The target is a DNA-directed DNA polymerase from Bartonella, possibly just one domain of it.

Target sequence: MKKIEFINRYTFDFEATTSEPVCAYMVSIVNIEDPSNATIFTIDDGDPVELLLKFIKKSKKNSKFYAHNLSYDYAIIRAWCHFNPENEYIPSFKDFILPNRKILKSTLNFKYKPIHLIDSYPLFLAPLNKVMGAFTPLKKGETPLYEKLDDVVVTQEDKDYRLNDSIGLAIAFKKDWNSVIIN

Starting minibinder sequence: MSISKFIREIIKQTIKRFIKVLRDFLMYILENPDDPDDSKPFIEVLIKIMEILKKILKYLEKEEEEQ

The two are predicted to dock like this:
Amino acid sequence: MKKIEFINRYTFDFEATTSEPVCAYMVSIVNIEDPSNATIFTIDDGDPVELLLKFIKKSKKNSKFYAHNLSYDYAIIRAWCHFNPENEYIPSFKDFILPNRKILKSTLNFKYKPIHLIDSYPLFLAPLNKVMGAFTPLKKGETPLYEKLDDVVVTQEDKDYRLNDSIGLAIAFKKDWNSVIIN
Amino acid sequence: MSISKFIREIIKQTIKRFIKVLRDFLMYILENPDDPDDSKPFIEVLIKIMEILKKILKYLEKEEEEQ
Repeated sequence: MKKIEFINRYTFDFEATTSEPVCAYMVSIVNIEDPSNATIFTIDDGDPVELLLKFIKKSKKNSKFYAHNLSYDYAIIRAWCHFNPENEYIPSFKDFILPNRKILKSTLNFKYKPIHLIDSYPLFLAPLNKVMGAFTPLKKGETPLYEKLDDVVVTQEDKDYRLNDSIGLAIAFKKDWNSVIIN
Repeated sequence: MSISKFIREIIKQTIKRFIKVLRDFLMYILENPDDPDDSKPFIEVLIKIMEILKKILKYLEKEEEEQ
């Protein structure tokens, strides 16, 4: 088995409204190699999807962005692109979907610079709360449920809970290769 | 340790090793920038094997706990 390259790997996680259209109001991005180096964008900073795409566009070629159950976060991204089709940060997408399964990977192409969104679920075969419990002291946080963007008020506690999930997944990647999650 | 418990522990450790090898291989494939479509059936089988092995391991852990 050839050695796997781990450079320029991130986790990301959206928080979004519950009613359609589902809209992101917050996103966290964590460098797997340095989980203390974390970024969070909220609606107070701008559009979280636009800011994520801008962050991704600035990353190095073939950087990997992991989401746990990618299909959820990917649907948010694609819906946003549909409603904002002239935005300069929209890449082309090449989807990798297995039959009868949710999306596993999508390659975002920014004019000769591919960036990869990858589902972390098949690597752990467990929901995020169990992954975090097995590999970290961090507990998956609870955030308020907002139906619509107009209702959203982002507190520091909400930011901290969102960061916990992305940091927890990033830590699990650093420890993952020697453990199997049974639950 | 009884012989049956010793054999069960060997089986559990062997299954854990297989899952780790398959997971490393899956991550290698997913992080590969070249994604040929003809690899999809193989990846699907790989994930299913990992799922089955995890179920067997969970069963063995539950049975041990009940003793």

Every structure here is a model, and every verdict on binding is a prediction drawn from it rather than a measurement.

In the starting binder, I19 in helix 1 has no lasting hold on the target, while N32 in the loop makes a backbone hydrogen bond to target K105. How does I19F+N32Q alter the predicted interaction? It is enhanced. F19 rests against the target's L125 and I181, and Q32 keeps the backbone bond. An aromatic ring reaching hydrophobic surface is the likelier cause, though neither mutation is tested alone. This design becomes the template, the best so far, on which further mutations are made.

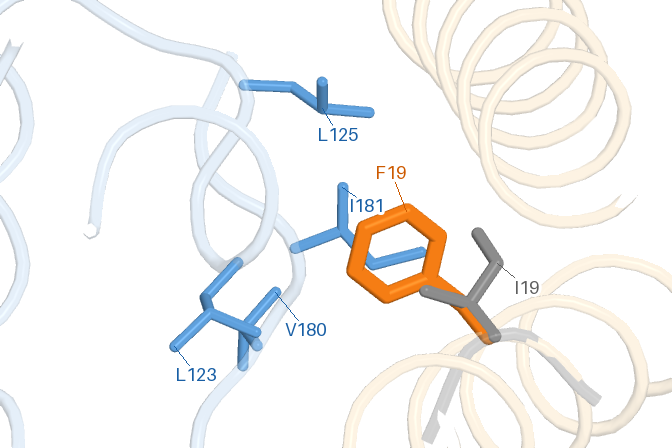
I19F near target L123, L125, V180 and I181, with the old side chain in gray, the new one in orange and target residues in blue. Throughout, dashed lines are the polar contacts of just the one model drawn; some don't hold up in repeat predictions, and the text doesn't count them.

Binder K20 lies against target W177, and I47, in helix 2, against target P122. Does K20N+I47P help or harm predicted binding? It harms. N20 adds contact with the target's D176 and bonds to the W177 backbone, and P47 still meets P122. Proline cannot donate a backbone hydrogen bond, so it may strain helix 2.

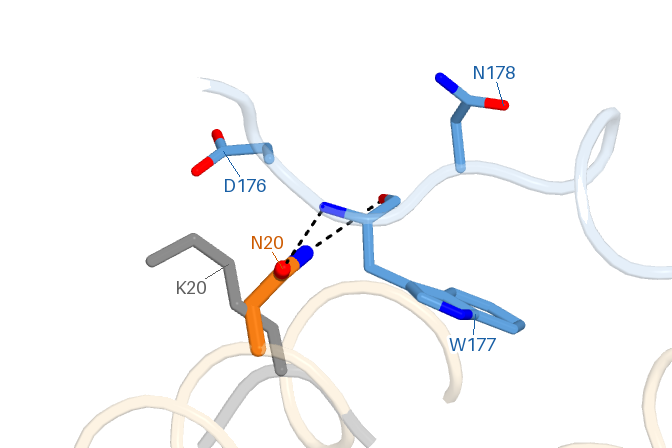
K20N beside target D176, W177 and N178.

Binder D24 touches target W177, and P33 in the loop touches target N62. Is D24S+P33M a predicted gain, loss or no change? A loss. S24 loses touch with the target. M33 makes a backbone bond to target K105, but binder Q32 loses its own, and D35 slips off the target's F96. Removing a rigid proline may rearrange the loop.

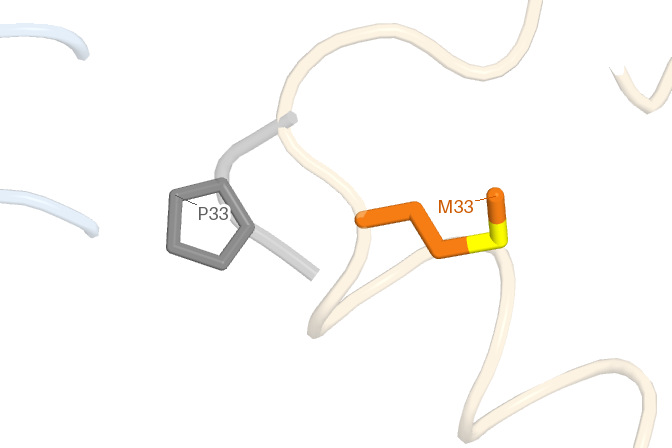
P33M, with the old binder overlaid on the new pose and no target residue near enough to draw.

Binder K20 leans on target W177, while M50 in helix 2 only grazes target P122 and L125. What does K20G+M50K do to the modelled interaction? It leaves it essentially unaltered. G20 scarcely reaches W177, whereas K50 lies along the target's L123 and L125 and bonds to the L123 backbone. The two effects may cancel, or both may be small. The template stays.

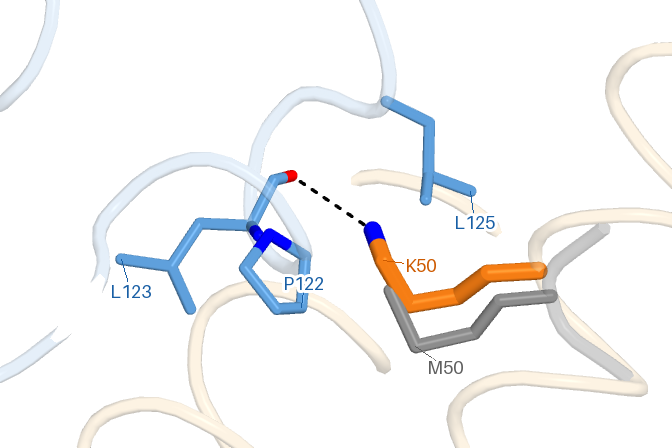
M50K beside target P122, L123 and L125.

Binder K16 in helix 1 contacts target I181, and I47 contacts target P122. Is K16Y+I47R expected to help or harm? It is expected to harm. Y16 settles against the target's W177 and N178, while R47 turns to L98, displacing or at least replacing binder I43 there. Trading a compact hydrophobic residue for a long charged one at 47 may be costly, though Y16 could share the blame.

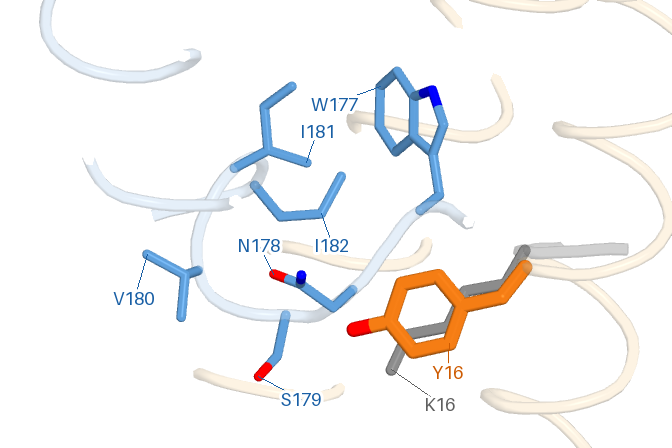
K16Y beside the target stretch from W177 to I182.

Binder R23 touches target L123 and forms a salt bridge with D176, and Q32 bonds through its backbone to target K105. Binder E44 brushes target L98 and P99, and K48 has no regular partner. Do the models show gain, loss or no change from R23Y+Q32Y+E44R+K48Q? A large loss. Y23 keeps L123 but gives up the salt bridge, Y32 adds target F6, R44 meets target P99 and N100, and Q48 stays free. Binder K58 also ends up near the like charge of target K130. Bulk at 23 or repulsion could be responsible, but the causes cannot be separated.

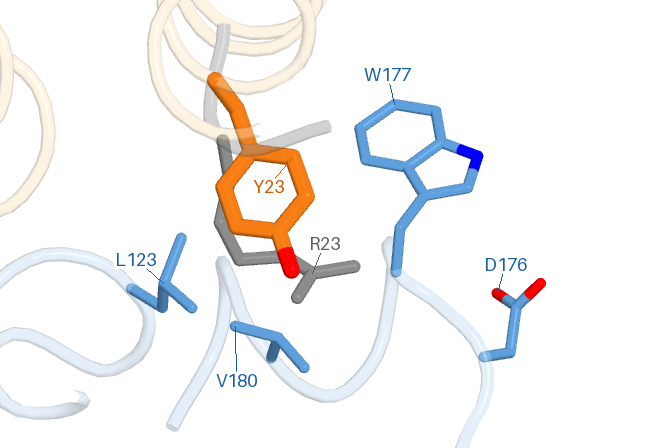
R23Y among target L123, D176, W177 and V180.

Binder K16 meets target I181, R23 meets target L123 and D176, I43 sits on target F96 and L98, and D37 makes no consistent contact. How does K16A+R23S+D37E+I43V change the predicted interaction? It is enhanced, and this design becomes the template. S23 hydrogen-bonds to the target's L123 backbone, V43 keeps F96, and A16 and E37 stand clear. Binder F19 trades target I181 for F124, and L30 trades L104 for F96. Smaller side chains may let the helices seat better, though no single mutation can be credited. The salt bridge to D176 is evidently dispensable.

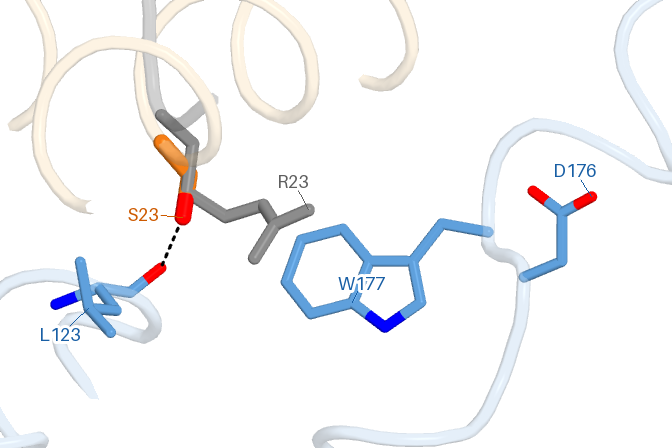
R23S near target L123, D176 and W177.

Binder F19 now nestles among target F124, L125 and W177, and M50 touches target L123. Does F19Y+M50Y help or harm binding in the model? It harms it greatly. The binder moves on the target, with Y19 only skimming N178 and Y50 lying on L125, and binder S23 loses its bond to the L123 backbone. A hydroxyl may be unwelcome in the hydrophobic patch around position 19, and a ring at 50 may add crowding.

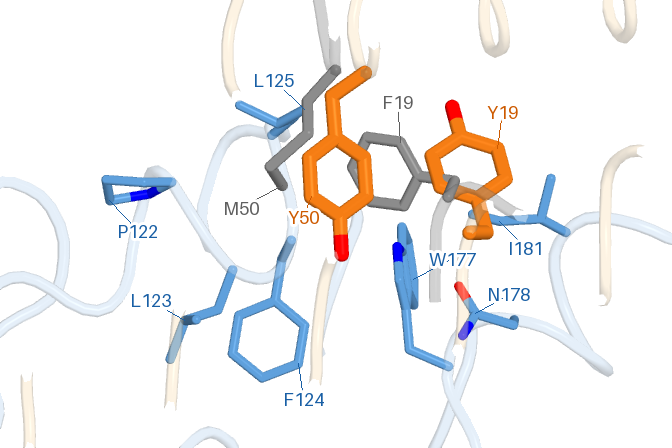
F19Y and M50Y with target P122 through L125, W177, N178 and I181.

Binder E44 touches target L98 and pairs with R101 in a salt bridge, while I47 rests on target R101 and L104. Should E44L+I47K bring gain, loss or no change? The prediction is a loss. L44 moves to the target's P99 and K47 to L98, so both abandon R101. Removing an acid and adding a base next to that arginine plausibly makes a poor electrostatic match.

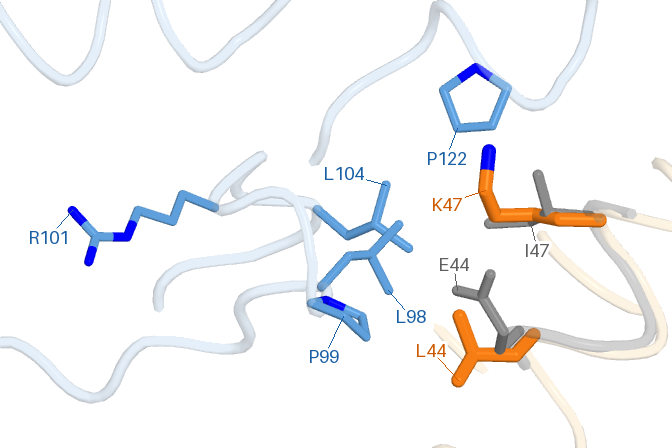
I47K and E44L near target L98, P99, R101, L104 and P122.

Binder K40 lies across target F96 and L98 and bonds to the I97 backbone. Along the same helix, V43 meets target F96, E44 meets L98 and R101, and M50 meets L123. How does K40E+V43I+E44I+M50R affect the computed interaction? It is greatly diminished. The binder repositions, with E40 and I43 touching only F96 and I44 moving to P99. R50 bonds to the target's P122 and L123 backbones, yet binder F19 leaves F124. Glutamate cannot donate lysine's hydrogen bond to I97, which may be part of the cost.

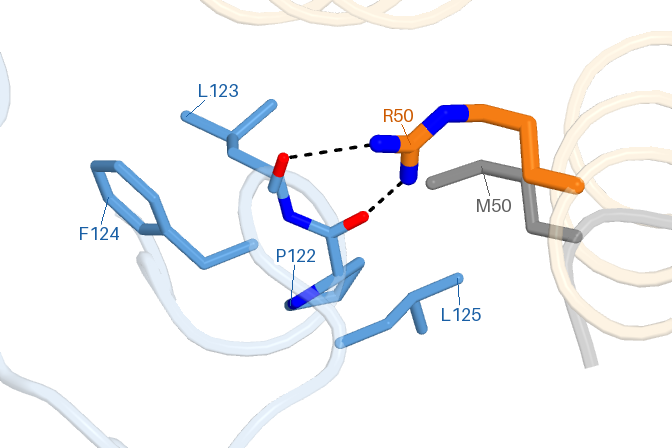
M50R alongside target P122, L123, F124 and L125.

Binder E44 holds target L98 and R101, and M50 lies on target L123. Would E44V+M50K help or harm predicted binding? Neither, really. V44 goes to the target's P99, and K50 bonds to the P122 and L123 backbones while touching L123 and L125. Either K50 compensates or the salt bridge at 44 matters little, which would point to I47K as the trouble in E44L+I47K.

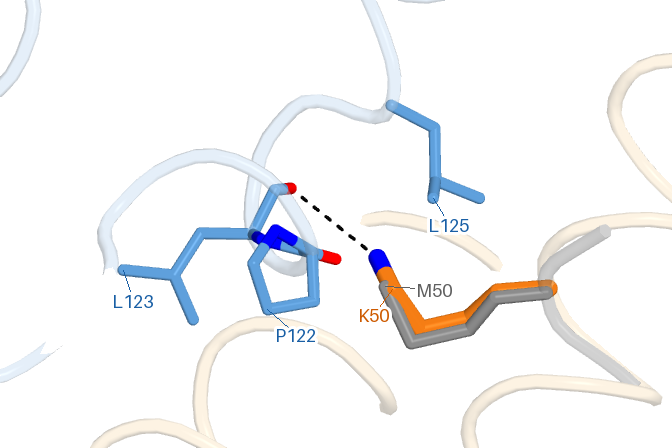
M50K next to target P122, L123 and L125.

Binder F19 contacts target F124, L125 and W177, K20 contacts W177, and L26 contacts P122 and L123, while P33 is only just in reach of target N62 and H116. Is F19Y+K20A+L26M+P33I a modelled gain, loss or no change? A large loss. Y19 bonds to the target's F124 backbone but leaves W177, A20 touches W177 and N178, and M26 gives up P122. I33 takes over the backbone bond to target K105 from Q32, as M33 does. Both the tyrosine and the missing proline echo earlier losses, so either may contribute.

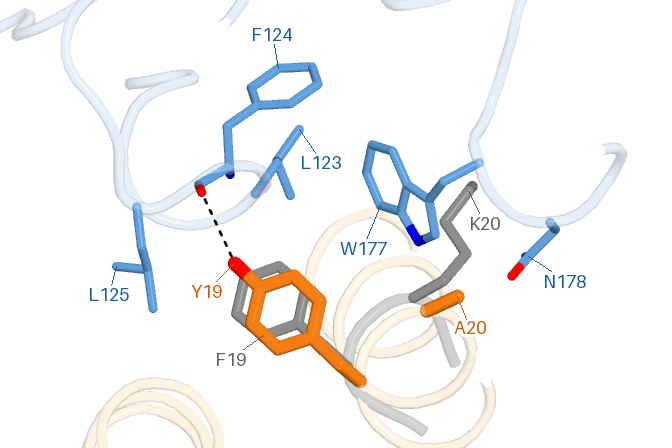
F19Y and K20A near target L123, F124, L125, W177 and N178.

Binder E31, at the end of helix 1, forms a salt bridge with target R9, touches K64 and hydrogen-bonds to Y66. Binder M50 meets target L123, K48 grazes target R101, and D24 has no stable partner. What happens to the predicted interaction with D24E+E31H+K48Q+M50Q? It is sharply diminished. H31 retains K64 and Y66 but loses the salt bridge. Q50 bonds to the target's P122 backbone and touches L125, while E24 and Q48 change little. The missing negative charge at 31 is the leading suspect.

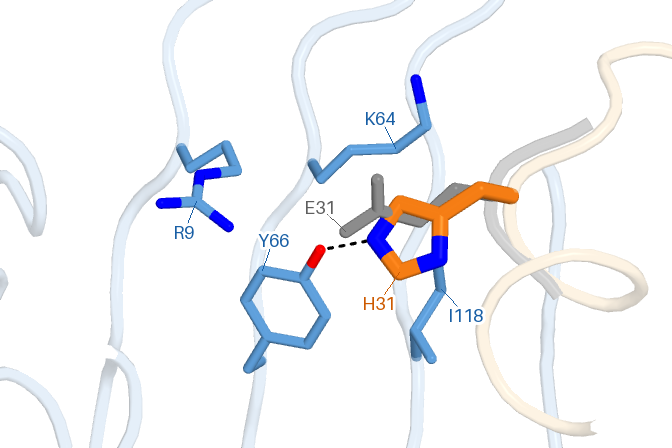
E31H among target R9, K64, Y66 and I118.

Binder M50 rests on target L123, and E61, late in helix 2, has no firm contact. Is M50K+E61Q predicted to help or harm? Neither to any real extent. K50 again bonds to the target's L123 backbone and lies along L123 and L125, while Q61 stays free. Lysine's long carbon chain probably stands in for methionine, with the extra bond bringing no net benefit.

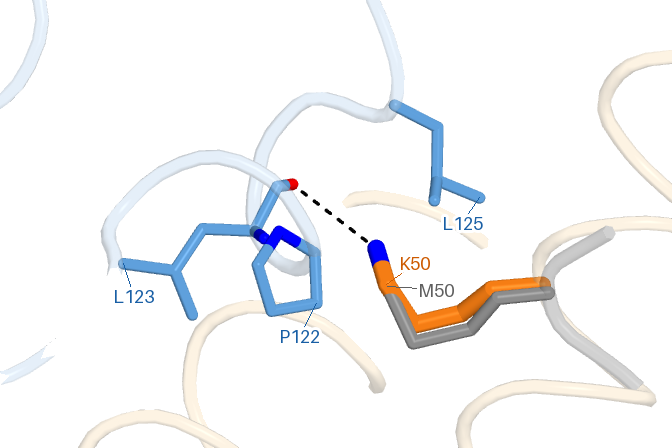
M50K with target P122, L123 and L125.

Neither E61 nor E64, near the binder's C terminus, engages the target reliably. Is the forecast for E61Q+E64I gain, loss or no change? No change to speak of. Q61 merely brushes target I181, and I64 finds no partner. This end of the helix probably lies too far out to matter.

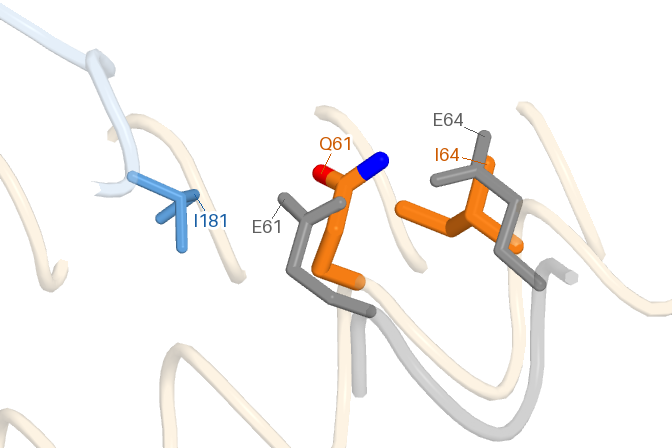
E61Q and E64I, shown with target I181.

Binder E31 engages target R9, K64 and Y66, and Q32 makes its backbone bond to target K105. How does E31R+Q32V alter the modelled interaction? It is greatly diminished. V32 keeps the backbone bond. R31 still bonds to the target's Y66 and even adds F6, but it puts a positive charge beside R9. Attraction turned into repulsion is the likely reason, in keeping with the design carrying E31H.

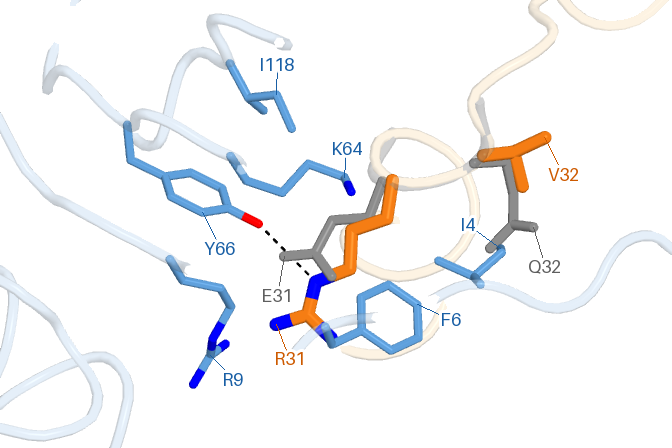
E31R and Q32V near target F6, R9, K64, Y66 and I118.

Binder L30 fits against target F96 and I118, with a backbone bond to K105, and K54 lies on target L125 and bonds to the F124 backbone. Does L30Y+K54Y help or harm expected binding? It harms it badly. Y30 keeps I118 and K105 but exchanges F96 for L123, and neighboring E31 no longer lies snugly against target Y66. Y54 reaches target I181 but loses the hydrogen bond. The ring at 30 may fit poorly, and the lost bond may add to the cost.

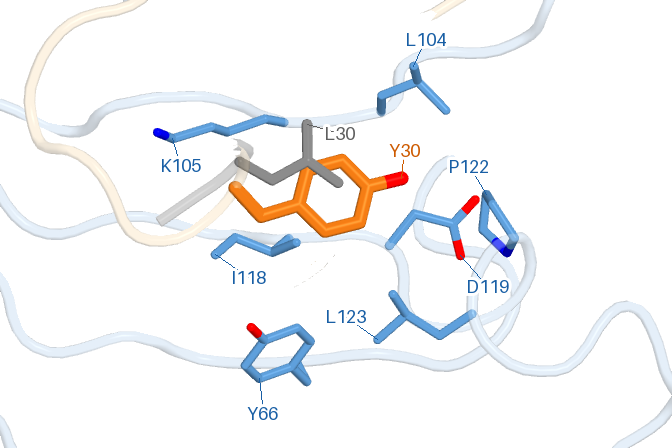
L30Y among target Y66, L104, K105, I118, P122 and L123.

Binder F19 sits among target F124, L125 and W177, with K20 on W177. Binder L30 contacts target F96, I118 and K105, and I47 contacts R101 and L104. Does F19Y+K20A+L30V+I47T give a predicted gain, loss or no change? A large loss. The binder settles differently, and Y19 bonds to the target's P122 backbone while both it and A20 leave W177. V30 swaps F96 for L104, and T47 moves to L98. Every design with Y19 fares much worse, suggesting that its hydroxyl draws the ring out of place, although it is never tested alone.

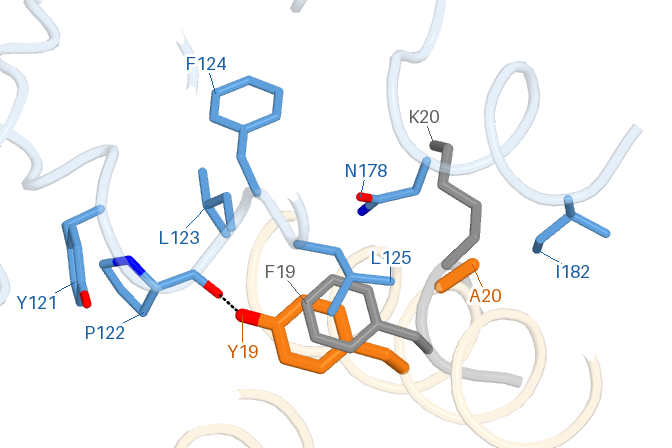
F19Y and K20A with target Y121 through L125, N178 and I182.

The best design overall remains the template carrying K16A+I19F+R23S+N32Q+D37E+I43V, which is predicted to bind better than the starting binder, with a confidently modelled interface.

Final sequence: MSISKFIREIIKQTIARFFKVLSDFLMYILEQPDDPEDSKPFVEVLIKIMEILKKILKYLEKEEEEQ

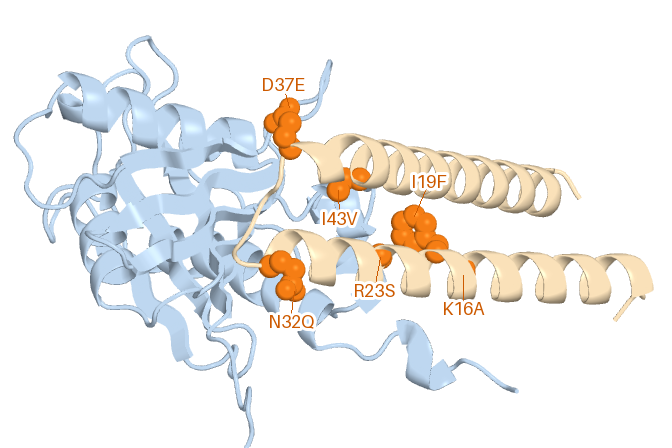
The whole final complex, with the target in pale blue, the binder in pale orange and the side chains that differ from the start as orange spheres.

The predictions favor a binder that covers this target's hydrophobic surface with well-fitting nonpolar side chains: phenylalanine at 19 for target F124, L125 and W177, L26 and M27 around target L123, leucine at 30 for target F96 and I118, and isoleucine at 47 near target L104. The best design also has small residues at 23 and 43, with serine bonding to the target's L123 backbone and valine against its F96.

Among polar contacts, the clearest preference is an acid at 31 facing target R9. The models also favor keeping the binder's proline at 33 and its lysines at 40 and 54, which bond to the target backbone. Binder D35, E44 and E51 complement target K105 and R101, though the salt bridges from 35 and 44 can be lost without a net penalty. Position 50 accepts methionine or lysine, and 61 and 64 appear tolerant.

The features to avoid, mostly inferred from combined mutations, are tyrosine at 19, 23 or 30, a positive charge at 31, and proline, basic or polar residues at 47. Extra contacts alone do not improve the predictions when they come at the expense of hydrophobic fit or charge pairing.